# Side-chain swaps in a minibinder against a Stenotrophomonas DUF3106 protein

The starting design was a helical minibinder of 87 residues, modelled against a DUF3106 domain-containing protein from Stenotrophomonas.

Target sequence: MGALGLNIPACAWEQLSEAQRESLLAPLRDRWNSADAGQRQRMLSHGQRWQTMSPEERDKARRGLRRFEHMSPEQREQARALFGQMRELPPAQRDALRERWSQMTPEQRKDWVRDNPPPAKPR

Starting binder: SSPSLSSLSLSALLSLIEFLGFAPFMYDQFGVPDEEIEAAAANDDGFRELIIMIADILDDLFDDDFDDDDDAAARRRRRKKKKKKKK

A model of the two together, with the target as the first chain:
């Protein structure tokens, strides 16, 4: 967040000094320097792919992150369980699951998550 | 150093920084390591679809009022829900 708060509004990138550019890039440099070579290659690849997404899609991803930070631990687990199932399903079955989920009571959602637990986090 | 980073446009650098905030979230909270993101990206839309699948779940399937002043779409959804509840 801090690096994204660029407040040099009238300057093109090329008009900034090297020191100014370094300061704005410090969070990226820090992550890069703590990453191994494989992580660095993935960073570049994924960053390029992220840039190809539309502004609306990136905005939706940002909202999702913020919303998740305000969800309860139970809701977070439910979201993880839904993701685990949906990434295994073809589109029509994803739509059916969305419709079912929207109609479930809180108790039914809890039962569903018990039957469809989220996958274990990788270590 | 990373001389190649200095050759990127500001928009590209900001996008890279933004994704780097999102990737740990996908790994830590949804169990999606970078290798799975790369595997999903093997087709034209896999990377995008993976991210948007998570975002759709979070935005659409949890109907709590979320106070996000930067989110005009959430404000429109809240207005839409209020209209339906008036029925």
């Amino acid at each position: 967040m801090g690096a994204l708060g660029l407040n040099i509004p009238a300057c093109a990138w090329e008009q900034l000094s090297e020191a100014q550019r370094e300061s704005l890039l410090a969070p990226l440099r820090d992550r890069w320097n703590s990453a191994d070579a494989g992580q660095r290659q993935r960073m570049l690849s994924h960053g390029q792919r992220w840039q190809t997404m539309s502004p609306e899609e990136r905005d939706k991803a940002r909202r999702g992150l913020r919303r998740f930070e305000h969800m309860s631990p139970e809701q977070r687990e439910q979201a993880r369980a839904l993701f685990g199932q949906m990434r295994e399903l073809p589109p029509a079955q994803r739509d059916a699951l969305r419709e079912r989920w929207s109609q479930m009571t809180p108790e039914q959602r809890k039962d569903w998550v018990r039957d469809n637990p989220p996958p274990a986090k990788p270590r | 150093s990373s001389p190649s980073l200095s050759s990127l446009s500001l928009s590209a650098l900001l996008s890279l920084i933004e994704f780097l905030g999102f990737a740990p979230f996908m790994y830590d909270q949804f169990g999606v390591p970078d290798e799975e993101i790369e595997a999903a990206a093997a087709n034209d839309d896999g990377f995008r679809e993976l991210i948007i699948m998570i975002a759709d779940i979070l935005d659409d399937l949890f109907d709590d009022d979320f106070d996000d002043d930067d989110d005009a779409a959430a404000r429109r959804r809240r207005r839409k829900k209020k209209k339906k509840k008036k029925k």

Binder helices 2 and 4 made most of the contacts, laying nonpolar side chains against target Trp50, Leu65, Phe68 and Phe83. Acidic binder residues paired with target arginines and Lys60. Every structure and outcome described here came from computation, not experiment. Swaps always refer to the binder, and each mutant was built on and compared with the best design so far.

## Helices 2 to 4 and the following loop

A41K+A55D replaced two binder alanines, one against target Arg49 and the other against Lys60 and Ala61. The mutant ranked far worse. It could not be placed reliably on the target, so the cause remained uncertain, although both swaps put charged, larger groups at close contacts.

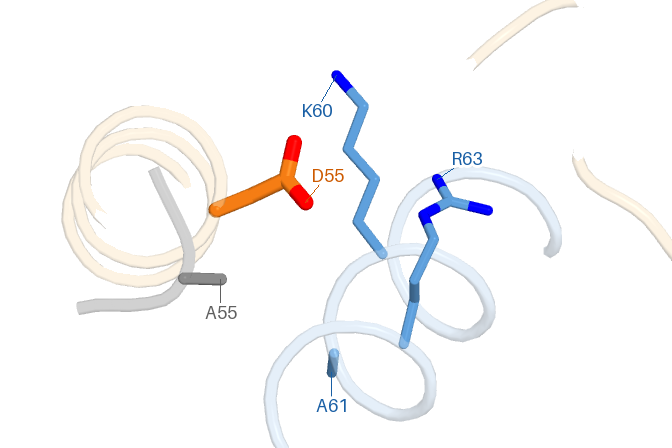
A55D near target Lys60, Ala61 and Arg63, with the old side chain gray, the new one orange and target residues blue. Each close-up shows one of several predicted models, with close polar atoms joined by dashes; some don't hold up in repeat predictions, and the text doesn't count them.

In F62G+F66Y, binder Phe62 had rested on a target patch including Met71, Leu82 and Trp101, and Phe66 on Arg67. The ranking hardly moved. Gly62 only grazed Arg67 and Tyr66 found no lasting partner, suggesting that the Phe62 ring mattered less than its contacts implied.

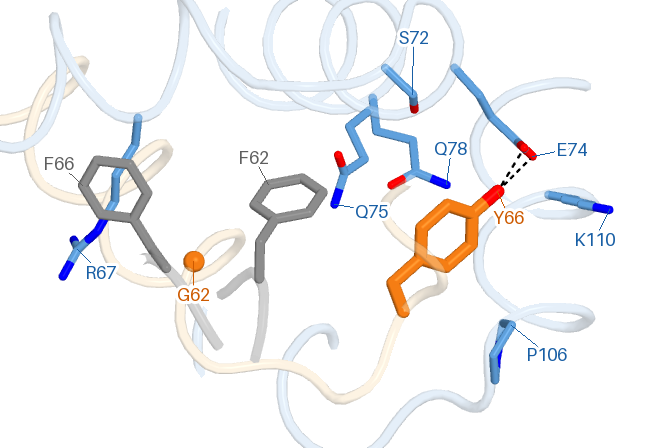
F62G and F66Y with target Arg67, Gln75, Gln78 and nearby residues.

D28E+F30I altered binder Asp28, which brushed target Lys121, and Phe30, which lay against Phe68, Ala79, Arg80 and Phe83. This mutant also ranked about the same. Glu28 made no steady contact, while Ile30 kept Ala79 and Phe83, so a smaller nonpolar group apparently sufficed.

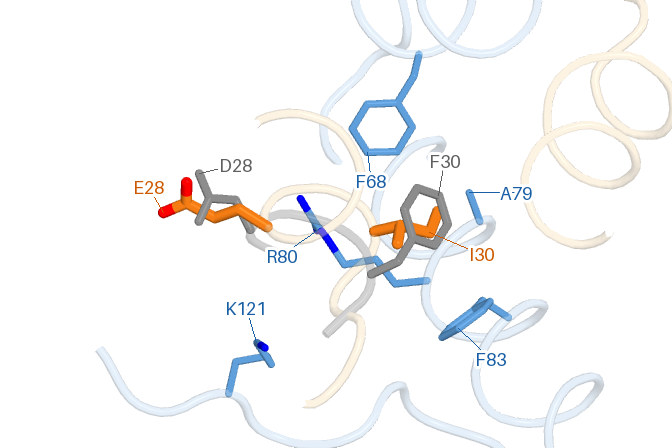
F30I and D28E with target Phe68, Ala79, Arg80, Phe83 and Lys121.

P3S+F22W+D63S changed binder Pro3, which had no regular partner, Phe22, which sat on target Trp50, Ala61 and Leu65, and Asp63, which skimmed Arg67. It ranked better and became the best design so far. Trp22 packed against Ala61 and Leu65 and hydrogen-bonded to the Ala61 backbone, which a phenylalanine ring cannot do. The serines added no contacts, making Trp22 the likeliest contributor, though it was not tested alone.

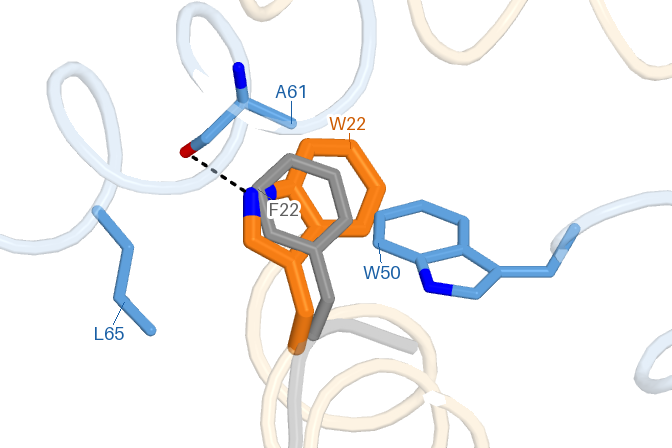
F22W with target Trp50, Ala61 and Leu65.

Before L20R+F66Y, binder Leu20 touched target Arg31 and Met43, while Phe66 now touched His70, Met71 and Gln75. The ranking was essentially unchanged. Arg20 put a positive charge beside Arg31, and Tyr66 retained only His70. Both sites seemed tolerant.

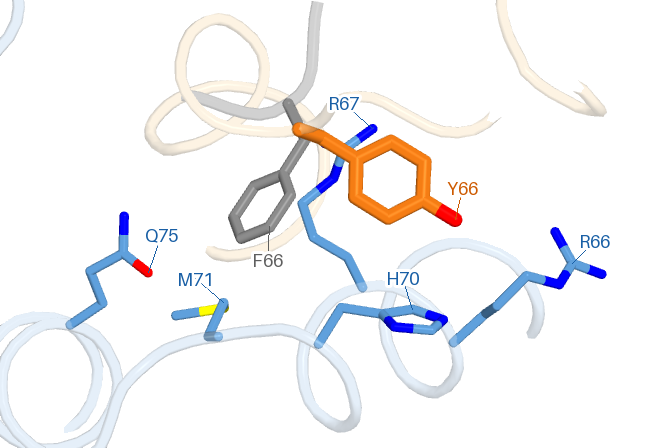
F66Y with target Arg66, Arg67, His70, Met71 and Gln75.

D59G+F66Y combined the same loop swap with removal of binder Asp59, which formed salt bridges to target Arg63 and Arg67. The mutant ranked level with the best design so far. Gly59 scarcely reached Arg67, and Tyr66 leaned on it. The lost bridges may have been worth little because water competes for exposed charges.

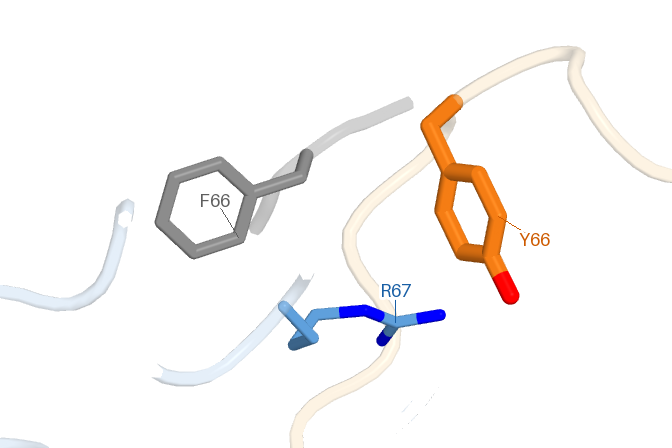
F66Y beside target Arg67, with the old binder superposed on the new pose.

## The surface around target Phe68 and Phe83

Q29Y+L58F introduced aromatic rings at binder Gln29, which touched target Phe68, and Leu58, which lay on Gly64, Phe68 and Met71. It ranked far worse. Tyr29 reached Arg76 and Arg80 and Phe58 kept the leucine's partners, but binder Phe30 lost Phe68. Crowding around that ring was one possible cause.

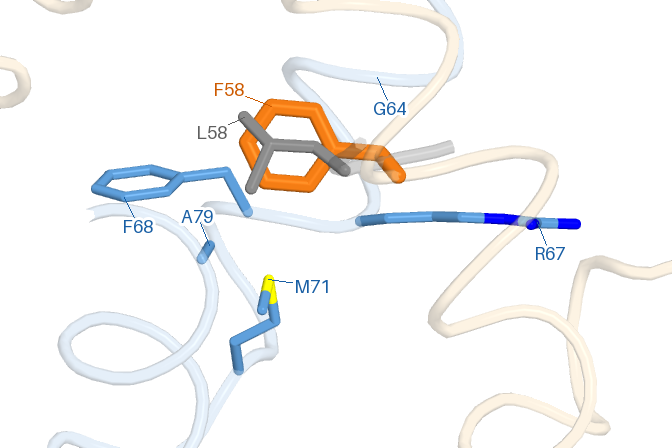
L58F with target Gly64, Arg67, Phe68, Met71 and Ala79.

In D44P+M53H, binder Asp44 had formed a salt bridge with target Arg49, and Met53 had packed against Phe83, Met86, Arg87 and Arg94. The pair ranked worse. Pro44 touched Arg49 without a charge pair, and His53 kept the same neighbours, adding a hydrogen bond to the Arg87 backbone. A rigid ring may have fitted less well than flexible methionine.

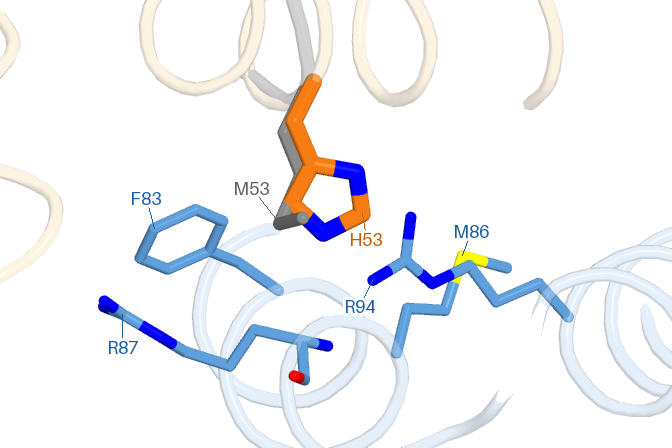
M53H with target Phe83, Met86, Arg87 and Arg94.

M53F+L58Q revisited binder Met53, on the target's Phe83 patch, and Leu58, beside Phe68. The ranking fell sharply. Phe53 preserved the methionine's contacts, whereas Gln58 lost Phe68 and touched Arg67. Taken with the preceding mutants, this suggested a need for nonpolar, non-aromatic side chains at both sites, although neither was changed alone.

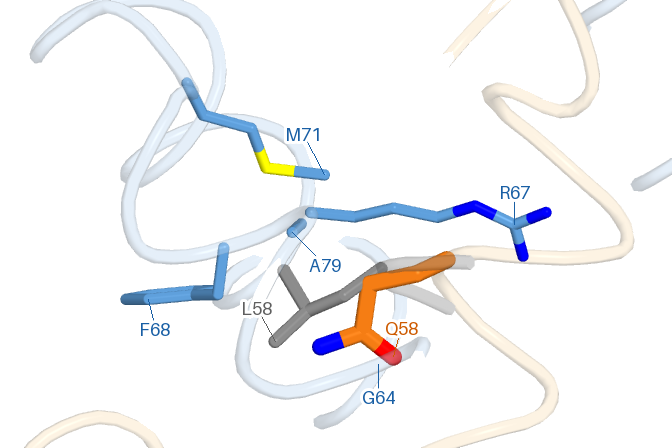
L58Q with target Gly64, Arg67, Phe68, Met71 and Ala79.

## Around target His46, Arg49 and Trp101

M26K+D44H exchanged binder Met26, which had no stable target contact, and Asp44, the partner of target Arg49. This combination ranked far worse. His44 traded the salt bridge for packing on Arg49 and a hydrogen bond to Thr52, while Lys26 found no partner. The contacts did not explain so large a drop.

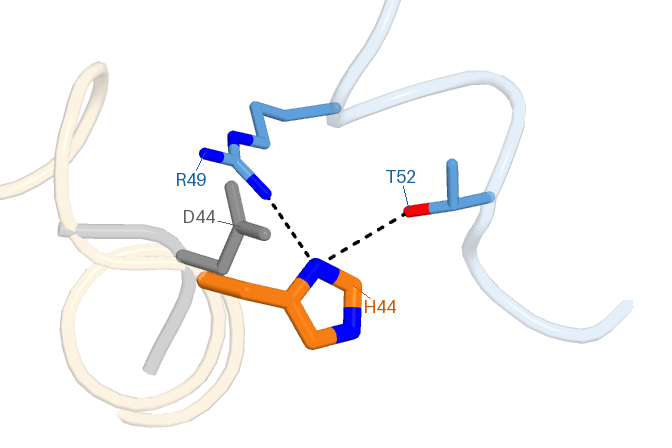
D44H with target Arg49 and Thr52.

F19Y+F66M acted on binder Phe19, against target His46 and Trp50, and Phe66, against His70, Met71 and Gln75. No clear change in rank followed. Tyr19 left Trp50 but hydrogen-bonded to His46, perhaps an even trade. Met66 kept His70 and Met71, again pointing to a permissive loop position.

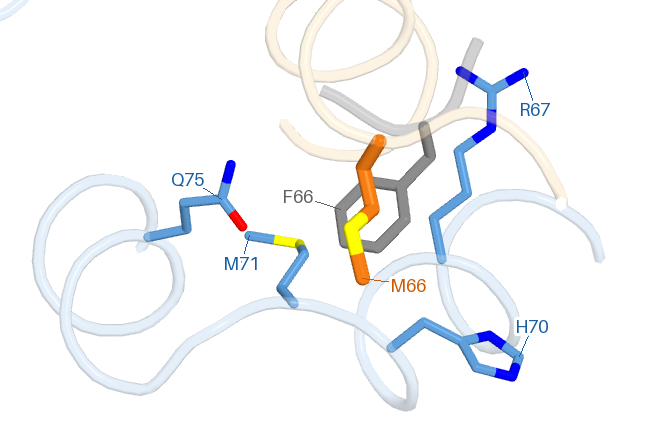
F66M with target Arg67, His70, Met71 and Gln75.

M26S+L61Y paired another swap of binder Met26, still without a target partner, with one of Leu61, which rested on target Arg98 and Trp101. It ranked worse, even though Tyr61 extended its reach to Leu82 and Met86. Ser26 made no steady contact. Since both polar replacements of Met26 accompanied losses, the methionine may have supported the binder's own fold.

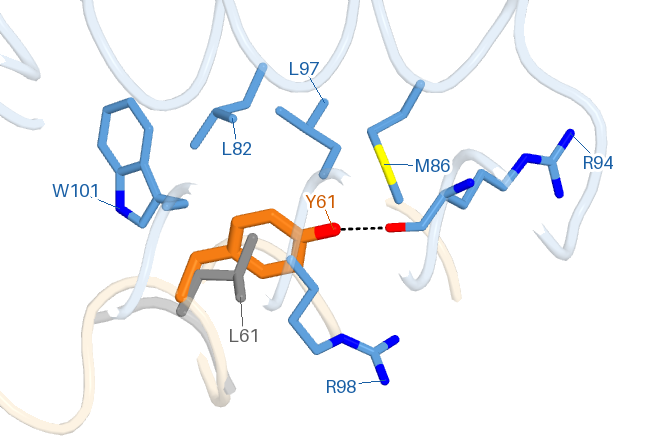
L61Y with target Leu82, Met86, Arg94, Leu97, Arg98 and Trp101.

A41M+D44G+L50E changed binder Ala41 and Asp44, both bonded to target Arg49, and Leu50, which packed on Phe83. The triple mutant ranked far worse. Met41 spread over Ser45, His46 and Arg49, Gly44 held Arg49 through a backbone hydrogen bond, and Glu50 paired with Arg87. Placing a charge against Phe83 may have cost more than that pairing returned. Enlarging Ala41 had also now coincided with a large drop twice.

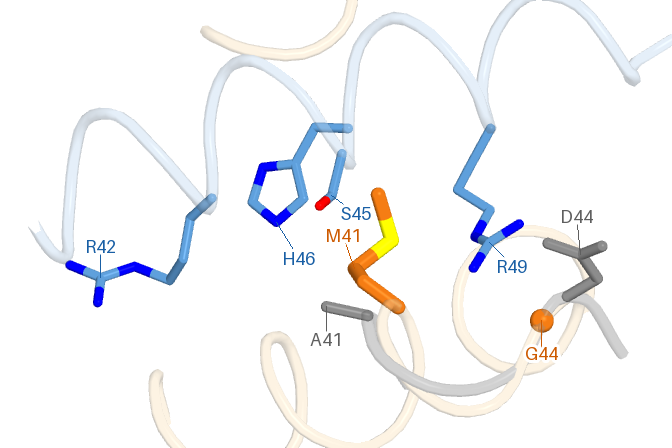
A41M and D44G with target Arg42, Ser45, His46 and Arg49.

## Along binder helices 2 and 4

S15G+F25L shrank binder Ser15, which grazed target Trp50, and Phe25, which lay on Leu65 and Phe68. This mutant ranked better, and both swaps were carried forward. Leu25 kept both partners, Gly15 lightly touched Gly47, Trp50 and Gln51, and binder Asp34 regained a salt bridge to target Arg42. Smaller side chains perhaps let the helix settle more comfortably.

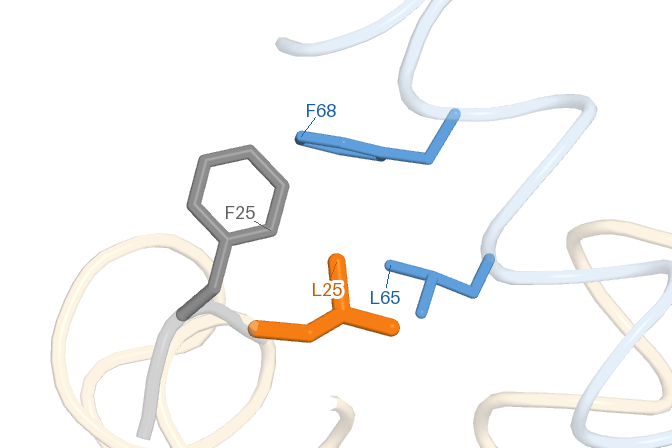
F25L with target Leu65 and Phe68.

In D44P+F62N, binder Asp44 no longer had a steady partner, and Phe62 covered target Met71, Gln75, Gln78, Ala79, Leu82 and Trp101. Ranking better, it became the best design so far. Pro44 made no lasting contact and Asn62 touched only Arg67, but binder Gln29 gained contacts with target Arg76 and Arg80, and Phe47 with Trp50. The benefit may have come from this wider adjustment, since glycine at 62 had brought none. The result also cast suspicion on His53 in the earlier Pro44 mutant.

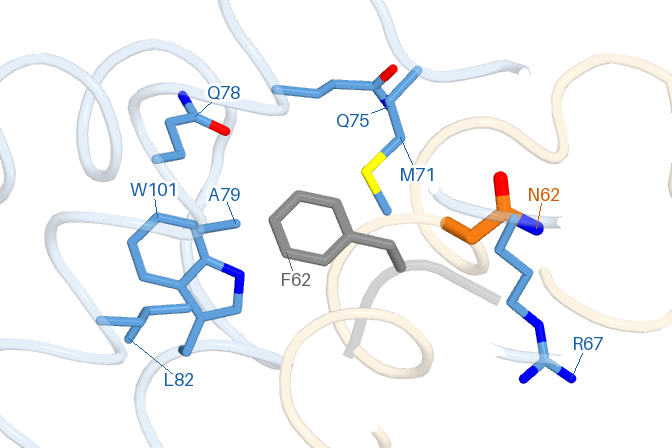
F62N with target Arg67, Met71, Gln75, Gln78, Ala79, Leu82 and Trp101.

E18Y+G21R+Q29E altered three positions in helix 2. Binder Glu18 had hydrogen-bonded to target Trp50 and paired with Arg62, Gly21 had skimmed Leu65, and Gln29 had packed on Phe68 and hydrogen-bonded to Arg80 and the Arg76 backbone. The mutant ranked far worse. Arg21 gained a salt bridge to Glu69, but Tyr18 and Glu29 were left with packing alone. The lost polar bonds were a likely cause.

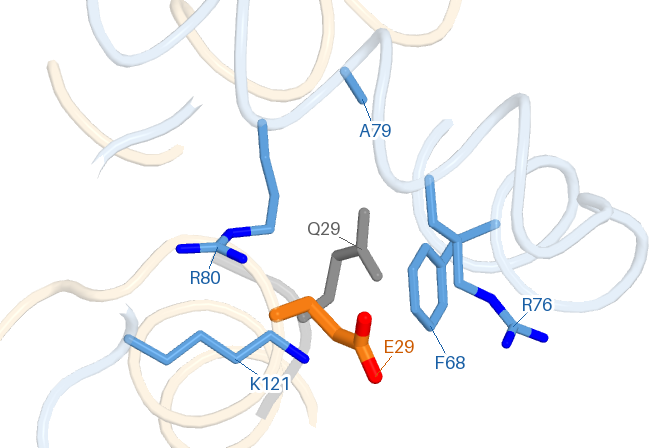
Q29E with target Phe68, Arg76, Ala79, Arg80 and Lys121.

E18Y+Q29E replaced the same two hydrogen-bonding residues while keeping binder Gly21. It too ranked far worse, so Arg21 was not needed for the drop. The pose shifted, with Tyr18 on target His46 and Trp50 and Glu29 paired with Arg80. Unlike glutamine, glutamate cannot donate a side-chain hydrogen bond to a backbone carbonyl, and tyrosine cannot form a salt bridge with Arg62. Either deficit could have mattered.

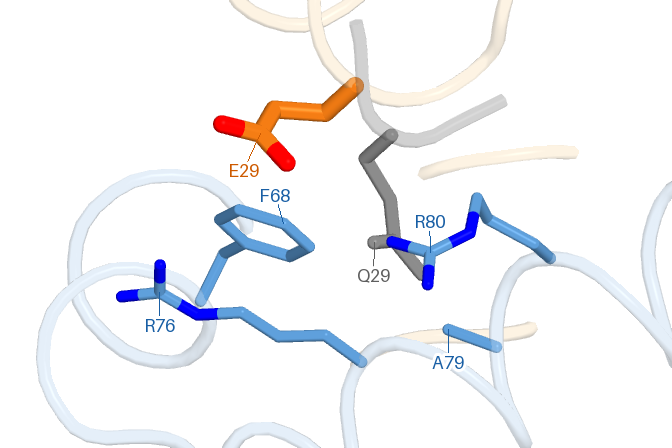
Q29E with target Phe68, Arg76, Ala79 and Arg80.

S11A+I52D replaced binder Ser11, hydrogen-bonded to target Gln51, and Ile52, packed against Glu57. The result was a worse ranking. Ala11 barely reached Gln51, and although Asp52 paired with Lys60, binder Gln29 lost its bond to the target's Arg76 backbone. The new salt bridge apparently did not make up for the lost hydrogen bonds and packing.

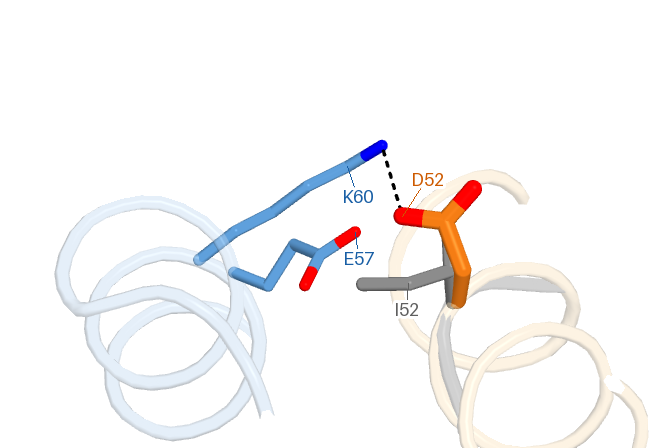
I52D with target Glu57 and Lys60.

## The interface as a whole

The best design overall carried P3S+S15G+F22W+F25L+D44P+F62N+D63S. It ranked far better than the start, and its interface was predicted with confidence.

Final binder: SSSSLSSLSLSALLGLIEFLGWAPLMYDQFGVPDEEIEAAAANPDGFRELIIMIADILDDLNSDDFDDDDDAAARRRRRKKKKKKKK

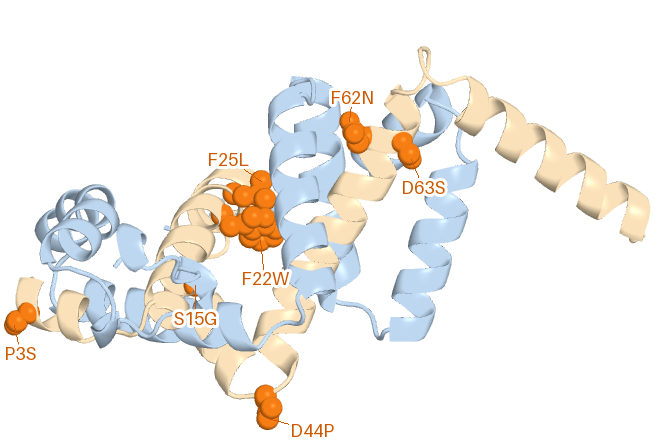
The final complex, with the target pale blue, the binder pale orange and side chains differing from the start shown as orange spheres.

The predictions favored a nonpolar core on binder helices 2 and 4. Trp22 lay on target Trp50, Ala61 and Leu65 and added a backbone hydrogen bond, Leu25 and Leu58 met Phe68, and Phe30, Leu50, Met53 and Ile57 gathered around Phe83. Around this core, the favored polar residues were binder Glu18 for target Trp50 and Arg62, Gln29 for Arg76 and Arg80, and Ser11 for Gln51. Binder positions 59 and 66 were tolerant, and position 62 needed no aromatic ring.

Because swaps were always combined, the cautions for single positions remain inferences. The predictions argued against rings at binder positions 53 and 58, polar replacements for Met26 or Leu58, bulk at Ala41, and acids at positions 50, 52 and 55. Although the target was rich in arginine, extra salt bridges and larger side chains did not reliably improve predicted binding. The better-ranked designs kept the close nonpolar fit and the hydrogen bonds bordering it.